# A nanobody on the helical face of a Plasmodium RRM domain

The surface this nanobody covers is formed by helices and adjoining loops of an RRM domain-containing protein from Plasmodium. It is largely nonpolar, with aromatic, aliphatic and proline side chains interspersed with a few polar groups.

Target sequence: MGNIYAPKDFDEDSTIVVCNFPQKTTISECKNFMQWIGPVIKVEKIPSFMQENNYLVVFCNPYFAKAALEIPLFYENKTKLFTRAVEKRETLWQNINDMITTNMNFFS

Starting nanobody sequence: EVQLVESGGGLVQAGGSLGLSCSASGLTVRYNAMGWYRQAPGKQREFVARILLGGYTEYADTVKGRFTISRDNAKNTVYLQMNSLKPEDTAVYYCSSRYPPSEQYWGQGTLVTVSS

Folding the sequences together gives this model.
């Protein structure tokens, strides 16, 4: 899976990736479950070639995203969910700049 | 075995304050939604306050601004600070826990009596 970024114009520190929901799980069911951590303002399904059922979850502030990353989560008391932070767009731009600078030095 | 043990109940005059504690064992307060409910004689048990896994708090309209739920994860304990108490707050107060969407667990309750 490539890099996953927060939805455009949403706070990266308030957003996480949640993986391993059962295939039949809906966006509403994901949102309902994740709201037990704290208020959720947006859920998006992450497209997958391998029938993975993964979501972007945006909380109303970073406290709840941090909690979701730290707390072991079990959907329906059975399925272990995996959480990780989204990639930061600043890091993306830094990597692009480093590549440009390296290429210029290589030809100098 | 899950056990929730409330303490701090008693008799208090209207306008006074009282702090309740709920000590948990057999579960981790940090990983559960924790709450307080109350039941007055002859009435159904009603929601008072809840603290979610991430620390978000919710209150019944009848106690909002007067009651504060909090937790100490290191002590595995949940608290209810009750200020500006009214005779209508007289009830048995129950600590509760839930790992969503499972059924709730309950403590034995602690009696709070608010005299006029």
């Amino acid at each position: 899976m490539g890099n996953i970024y927060a939805p455009k114009d949403f706070d990266e520190d308030s957003t996480i990736v949640v993986c391993n929901f059962p295939q039949k799980t809906t966006i509403s069911e994901c949102k309902n479950f994740m709201q037990w951590i704290g208020p959720v303002i947006k859920v998006e399904k992450i497209p997958s070639f391998m029938q993975e059922n993964n979501y972007l979850v945006v909380f109303c502030n970073p406290y709840f995203a941090k909690a979701a990353l730290e707390i072991p989560l079990f959907y329906e008391n059975k399925t272990k969910l995996f959480t990780r932070a989204v990639e930061k767009r600043e890091t993306l731009w830094q990597n692009i700049n480093d590549m440009i600078t390296t290429n210029m030095n290589f030809f100098s | 075995e899950v056990q929730l043990v409330e303490s701090g109940g008693g008799l208090v005059q209207a306008g006074g304050s009282l702090g309740l504690s709920c000590s948990a064992s057999g579960l981790t307060v940090r990983y559960n939604a924790m709450g307080w409910y109350r039941q007055a004689p002859g009435k159904q048990r009603e929601f008072v306050a809840r603290i979610l896994l991430g620390g978000y708090t919710e209150y019944a309209d009848t106690v909002k601004g007067r009651f504060t739920i909090s937790r100490d994860n290191a002590k595995n304990t949940v608290y209810l600070q009750m200020n500006s108490l009214k005779p209508e707050d007289t009830a048995v107060y129950y600590c509760s826990s839930r790992y969503p969407p499972s059924e709730q667990y309950w403590g034995q309750g602690t009696l709070v009596t608010v005299s006029s």

Residues are numbered sequentially along each chain, not by an antibody scheme. On the target, the helices contribute Phe33, Gln35, Trp36, Ile37, Phe64, Ala67 and Glu70, while the loops contribute Gly38, Pro39, Ile71, Pro72, Leu73, Phe74 and Asn77.

In the nanobody's CDR1, Arg30 forms a salt bridge with target Glu70 and leans on Ile71, Tyr31 lies against Ile71 and Pro72, and Ala33 meets Trp36. CDR2 covers the target's Trp36, Ile37, Pro39, Phe64 and Ile71. CDR3 reaches its Trp36 and Phe74, with binder Ser102 hydrogen-bonded to target Asn77.

Each design makes one swap in the parent, the best sequence so far, and is compared with it. All structures and outcomes here are computed predictions that have not been checked by experiment.

## 1. Y99G in CDR3

Y99G is predicted to be strongly deleterious. In the parent, binder Tyr99 rests against target Phe74 and hydrogen-bonds to that residue's backbone. Glycine can do neither with a side chain, and it also makes the loop more flexible. The variant has no reliable pose, so these effects cannot be separated, and the swap is dropped.

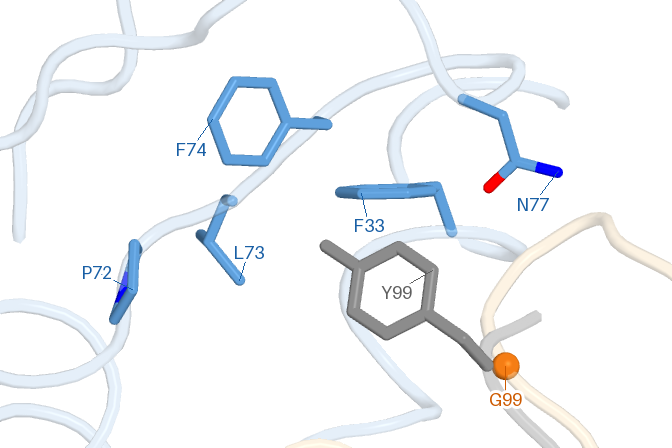
Y99G near target Pro72, Phe74 and Asn77, with the old side chain in gray, the new one in orange and target residues in blue, as in all the close-ups. Each close-up shows one of several predicted models, with close polar atoms joined by dashes; the text counts only contacts that most of the models share.

## 2. L53T in CDR2

The L53T design ranks far lower and is set aside. Binder Leu53 nestles among target Trp36, Ile37 and Ile71, while its main chain hydrogen-bonds to that of Trp36. Threonine is shorter and partly polar, so it probably fills this greasy site poorly. No dependable binding geometry emerges for it.

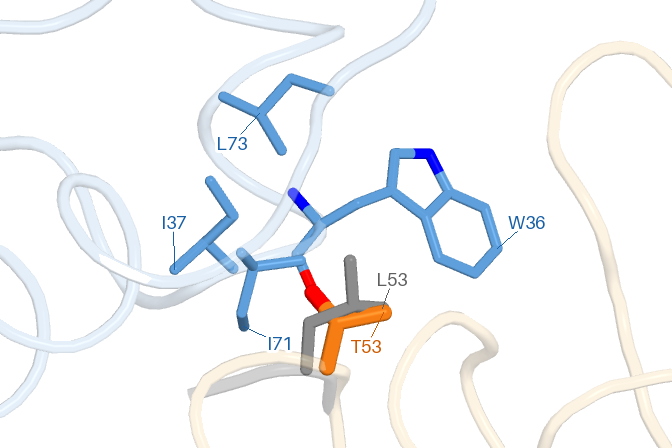
L53T with target Trp36, Ile37, Ile71 and Leu73.

## 3. Y99H in CDR3

Y99H is expected to reduce affinity, so tyrosine stays. Binder His99 only grazes target Phe33, Pro72, Leu73, Phe74 and Asn77, losing both the packing on Phe74 and the hydrogen bond to its backbone. The smaller ring apparently cannot span the same distance. A new contact between binder Pro101 and target Glu76 does not make up the difference.

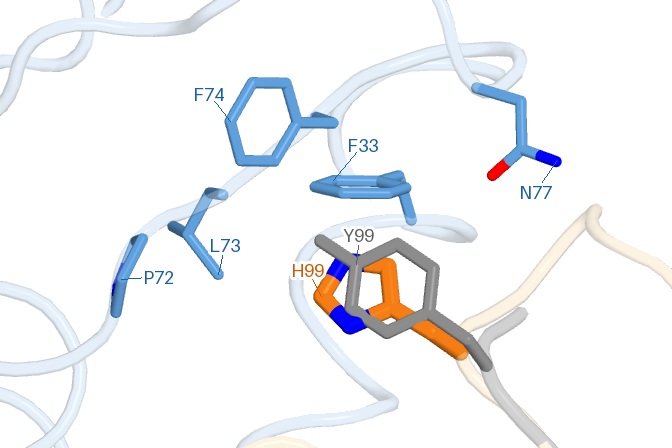
Y99H with target Phe33, Pro72, Leu73, Phe74 and Asn77.

## 4. Y99I in CDR3

With Y99I, the design ranks lower and is not kept. Binder Ile99 merely brushes target Asn77, and the tyrosine's interactions with Phe74 disappear, although binder Pro101 again meets target Glu76. Hydrophobicity alone seems insufficient here: isoleucine has neither the reach of tyrosine nor its hydroxyl.

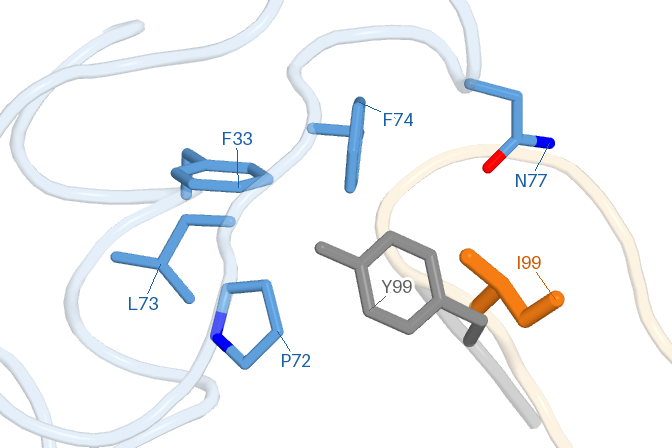
Y99I beside target Pro72, Phe74 and Asn77.

## 5. L52N in CDR2

L52N is predicted to destabilize the complex severely and is discarded. Binder Asn52 lies against target Trp36 as Leu52 does, and binder Tyr99 even gains a hydrogen bond to the backbone of target Pro72. The contacts therefore do not explain the loss. One possibility is that a polar amide is costly to shield from water against the indole ring.

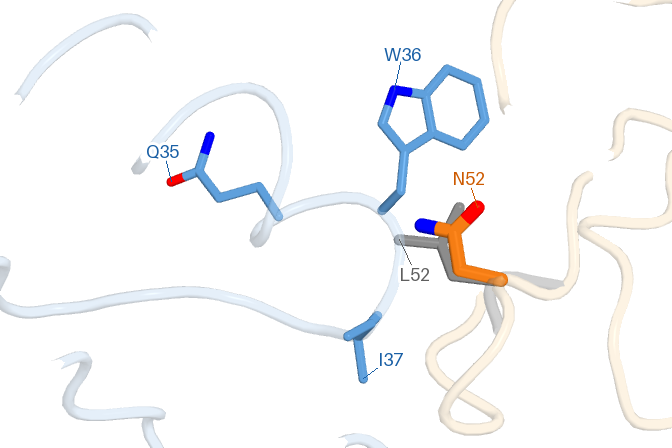
L52N with target Gln35, Trp36 and Ile37.

## 6. G55Y in CDR2

G55Y ranks far below the parent, which is retained. Binder Gly55 makes only glancing contact with target Ile37 and Phe64, and the tyrosine variant cannot be placed with confidence. Glycine can adopt backbone angles that are unfavorable for other residues, so a side chain here may distort the CDR2 turn.

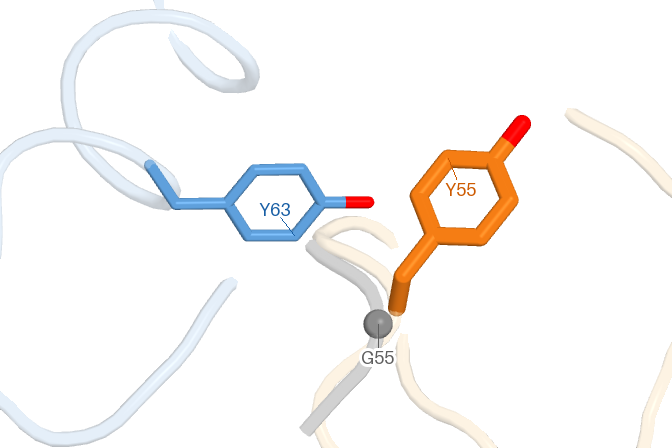
G55Y near target Tyr63.

## 7. G55S in CDR2

G55S is predicted to be highly deleterious and is rejected. Binder Ser55 skims target Ile37 and Phe64 just as glycine does, leaving no change in contacts to account for the result. Since a small side chain and a large one both fare badly, the loop's conformation is a likelier explanation than bulk alone.

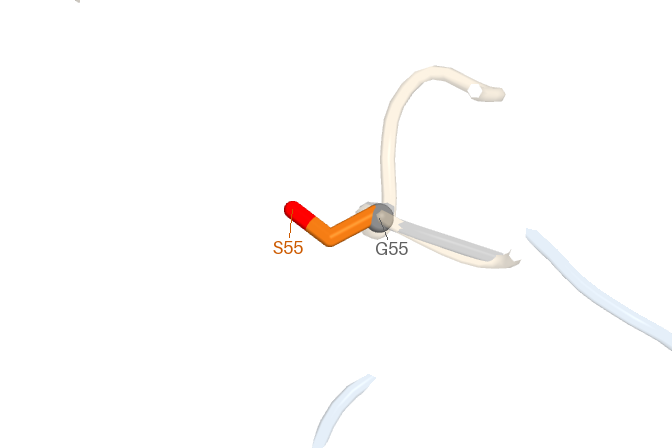
G55S, with no target residue close enough to be drawn.

## 8. G54L in CDR2

A large reduction in affinity is expected for G54L, and it goes no further. Binder Gly54 forms a main-chain hydrogen bond with the backbone of target Ile37, which holds the loop close to the surface. The leucine variant has no convincing pose. There is probably too little room for its side chain without displacing the loop.

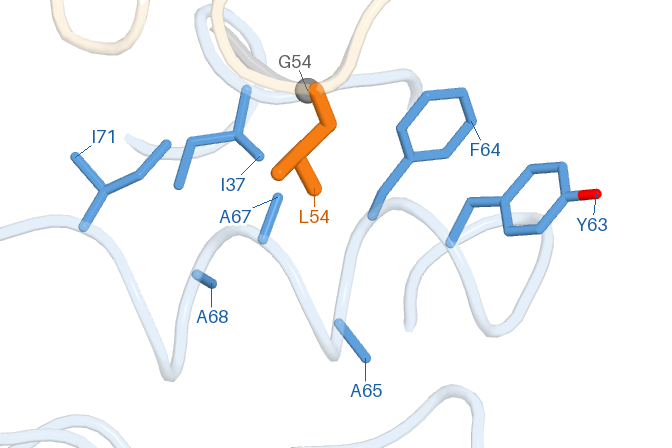
G54L laid onto the parent's pose, among target Ile37, Tyr63, Phe64, Ala67 and Ile71.

## 9. Y56P in CDR2

Y56P ranks much lower, leaving the parent in place. Binder Tyr56 lays its ring against target Pro39 and Phe64, both good partners for an aromatic face. Proline removes that face, lacks a backbone NH and restricts the main chain. With no trustworthy pose for the variant, lost packing and a deformed loop are both plausible causes.

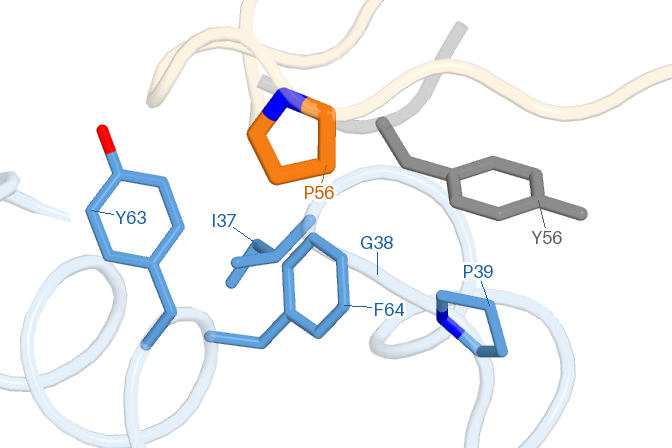
Y56P with target Gly38, Pro39, Tyr63 and Phe64.

## 10. L52W in CDR2

L52W is predicted to destabilize the complex greatly and is not adopted. The binder's Leu52 sits against target Trp36, but with tryptophan in its place the arrangement of the two proteins becomes uncertain. The larger, rigid ring may not fit where leucine does, even though it preserves the nonpolar character.

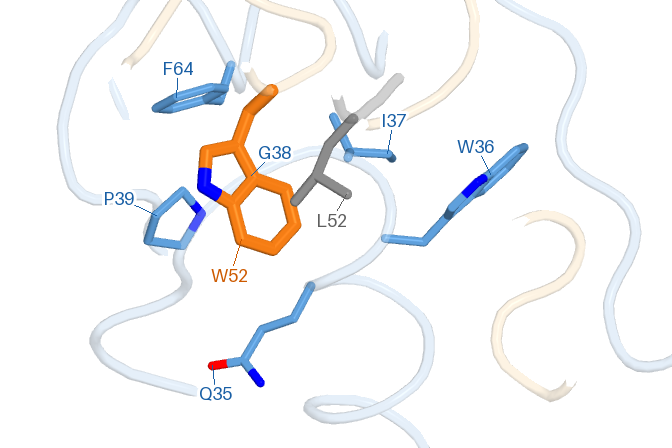
L52W near target Trp36, Ile37, Pro39 and Phe64.

## 11. L53G in CDR2

The L53G design falls far down the ranking and is dropped. It removes the binder side chain that bridges target Trp36, Ile37 and Ile71, and no reliable pose remains. Glycine could in principle still make the main-chain hydrogen bond to Trp36. Together with L53T, this suggests that the site also needs a substantial nonpolar side chain.

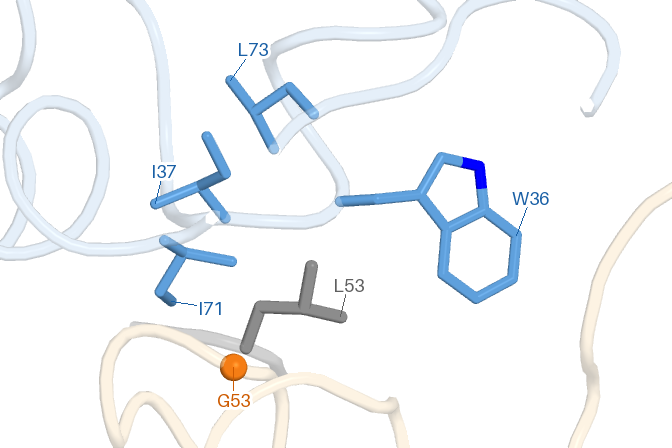
L53G laid onto the parent's pose, with target Trp36, Ile37, Ile71 and Leu73.

## 12. R98Q in CDR3

R98Q is predicted to be beneficial, and this design becomes the parent. Binder Gln98 rests on target Trp36, as arginine did, so the contacts offer no clear reason for the gain. Glutamine may preserve the useful packing while avoiding the cost of partly burying a positive charge.

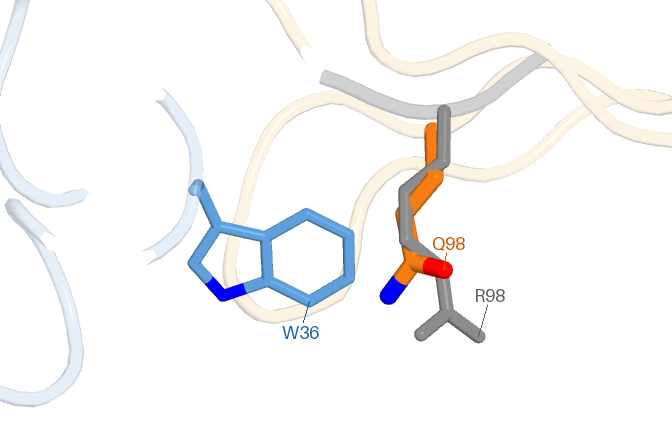
R98Q beside target Trp36.

## 13. G54S in CDR2

G54S ranks lower than the new parent and is not carried forward. In place of glycine's main-chain pairing with target Ile37, binder Ser54 bonds to that backbone through its side chain. It also packs against target Ile37 and Phe64, and its own backbone hydrogen-bonds to target Tyr63. Binder Leu52 gains contact with Ile37, but the salt bridge from binder Arg30 to target Glu70 is lost. Accommodating even a small side chain seems to shift the interface at a cost that outweighs the new contacts.

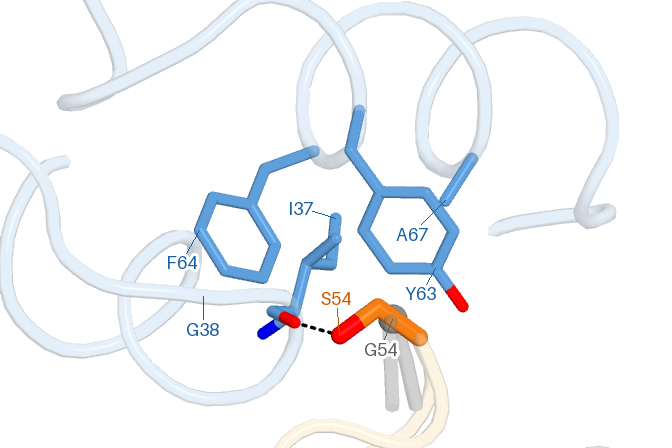
G54S with target Ile37, Gly38, Tyr63, Phe64 and Ala67.

## 14. P101D in CDR3

P101D is expected to enhance affinity, and it joins R98Q in the parent. Binder Pro101 only brushes target Glu76, whereas Asp101 forms a hydrogen bond with target Trp36. A carboxylate is a good acceptor for the indole NH, so this bond is a plausible source of the gain. Releasing proline's constraint on the loop may also contribute.

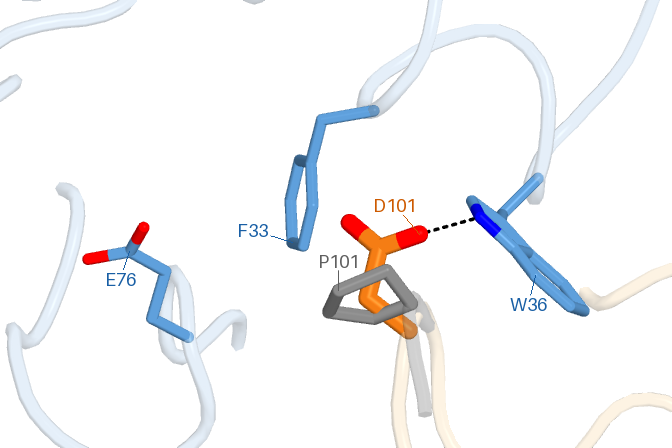
P101D with target Phe33, Trp36 and Glu76.

## 15. T28I in CDR1

T28I is predicted to be neutral, so the parent keeps its threonine. Neither side chain at binder position 28 makes persistent contact with the target. Exchanging a hydroxyl for extra hydrocarbon presumably matters little when there is no partner for either.

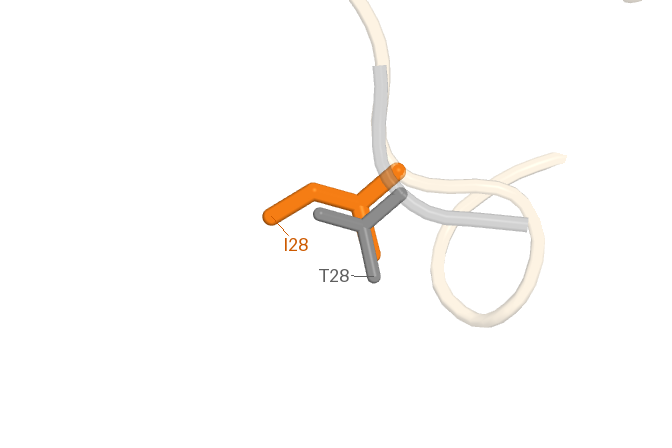
T28I, with no target residue near enough to be drawn.

## 16. L52V in CDR2

L52V ranks far lower and is discarded. Binder Val52 still lies against target Trp36, so the contacts alone do not account for the drop. Valine is shorter and branches closer to the backbone, which may spoil the fit. The results for asparagine, tryptophan and valine together suggest that this position depends on both the shape and the nonpolar character of leucine.

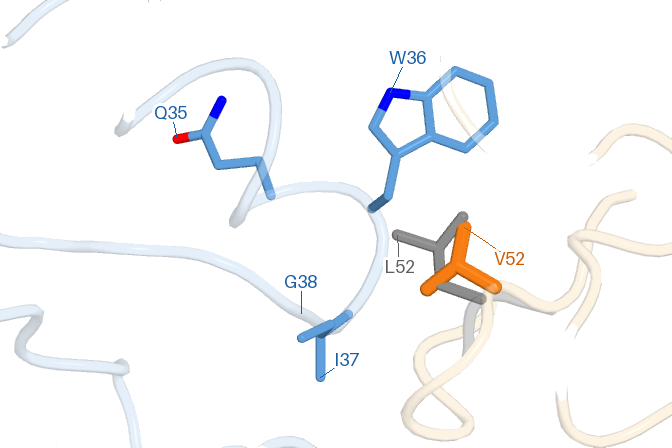
L52V with target Gln35, Trp36, Ile37 and Gly38.

## 17. E103P in CDR3

E103P leaves the ranking essentially unchanged and is not taken up. Binder Glu103 has no lasting contact with the target, and neither does Pro103. This part of the loop appears to tolerate both the loss of a charge and a stiffer backbone, without benefiting from the change.

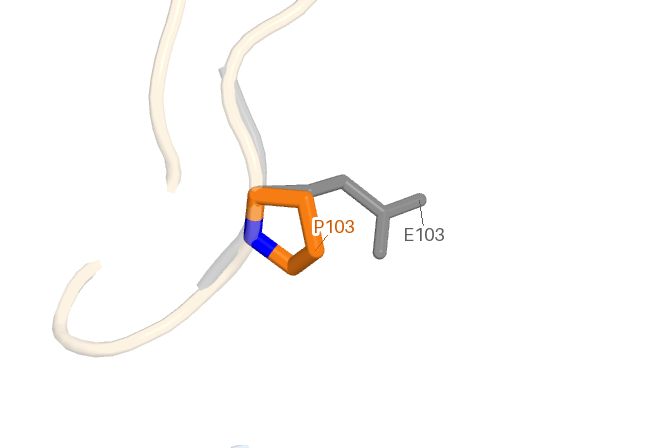
E103P, with no target residue within drawing range.

## 18. Y99D in CDR3

Y99D is predicted to destabilize the complex sharply and is rejected. In the current parent, binder Tyr99 packs against target Phe74 and hydrogen-bonds to the backbones of Pro72 and Phe74. Asp99 gives up all of this and only grazes target Asn77. Binder Asp101 also loses its bond to target Trp36, instead lying against Glu76 and bonding to its backbone. A short, charged side chain seems to suit the site poorly and to unsettle the neighboring loop.

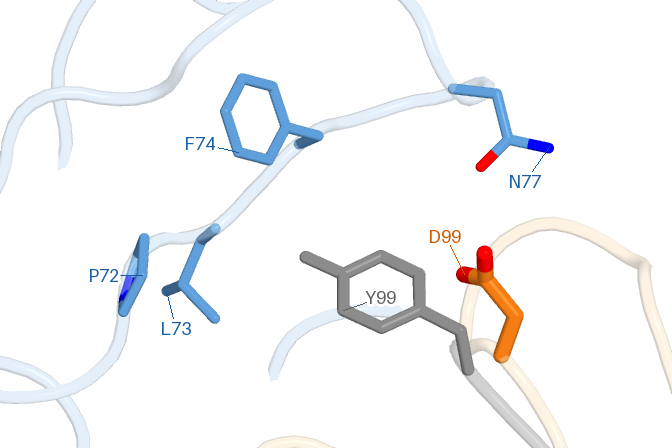
Y99D with target Pro72, Leu73, Phe74 and Asn77.

## 19. Y99V in CDR3

Y99V is expected to reduce affinity substantially, and the parent stands. Binder Val99 makes no sustained contact with the target, forfeiting the packing on Phe74 and the hydrogen bonds to the Pro72 and Phe74 backbones. New packing of binder Asp101 against target Phe33 does not compensate. Like the other replacements here, valine probably falls short because it lacks tyrosine's long, hydroxyl-tipped ring.

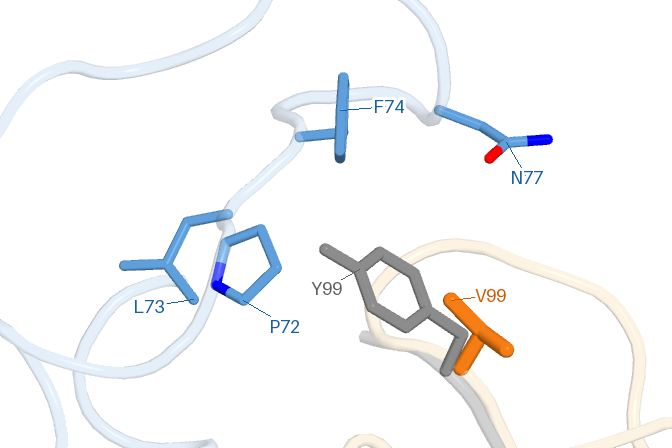
Y99V beside target Pro72, Leu73, Phe74 and Asn77.

## What this surface asks of a binder

The best design overall is R98Q/P101D, which ranks far higher than the starting nanobody and has a confidently predicted interface.

Final nanobody sequence: EVQLVESGGGLVQAGGSLGLSCSASGLTVRYNAMGWYRQAPGKQREFVARILLGGYTEYADTVKGRFTISRDNAKNTVYLQMNSLKPEDTAVYYCSSQYPDSEQYWGQGTLVTVSS

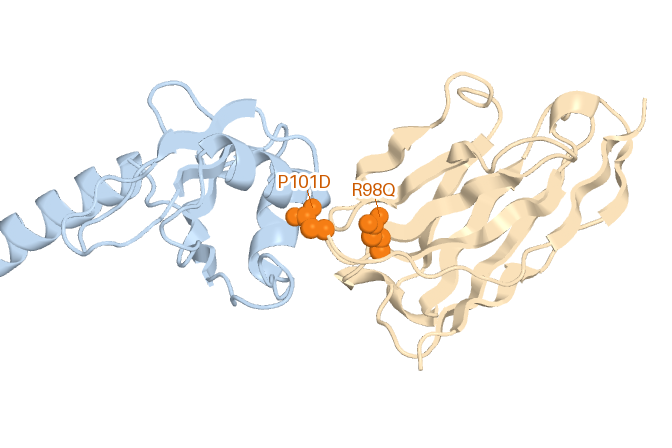
The whole final complex, with the target in pale blue, the binder in pale orange and the side chains that differ from the start as orange spheres.

The predictions favor a binder that surrounds target Trp36. The nanobody's Ala33, Leu52, Leu53, Gln98 and Pro100 pack against it, with Pro100 also reaching target Phe33, and Asp101 adds a hydrogen bond. Neutral glutamine is preferred to arginine at binder position 98, and aspartate to proline at 101.

In CDR2, the predictions favor leucine at 52 and at 53, the latter also covering target Ile37 and Ile71. They favor glycine at 54 and 55, probably for close backbone approach and the shape of the turn. Tyrosine at 56 supplies an aromatic face for target Pro39 and Phe64, although only proline is compared with it. In CDR3, position 99 calls for tyrosine, whose ring meets target Phe74 while its hydroxyl reaches the nearby backbone. The salt bridge from binder Arg30 to target Glu70 appears worth preserving, though no swap tests it directly.

The changes to avoid, on these predictions, are smaller, bulkier or polar replacements for binder Leu52, a shortened side chain at 53, any side chain at 54 or 55, proline at 56 and shorter substitutes for Tyr99. Positions 28 and 103 lie outside the interface, and the swaps tried there bring neither gain nor loss.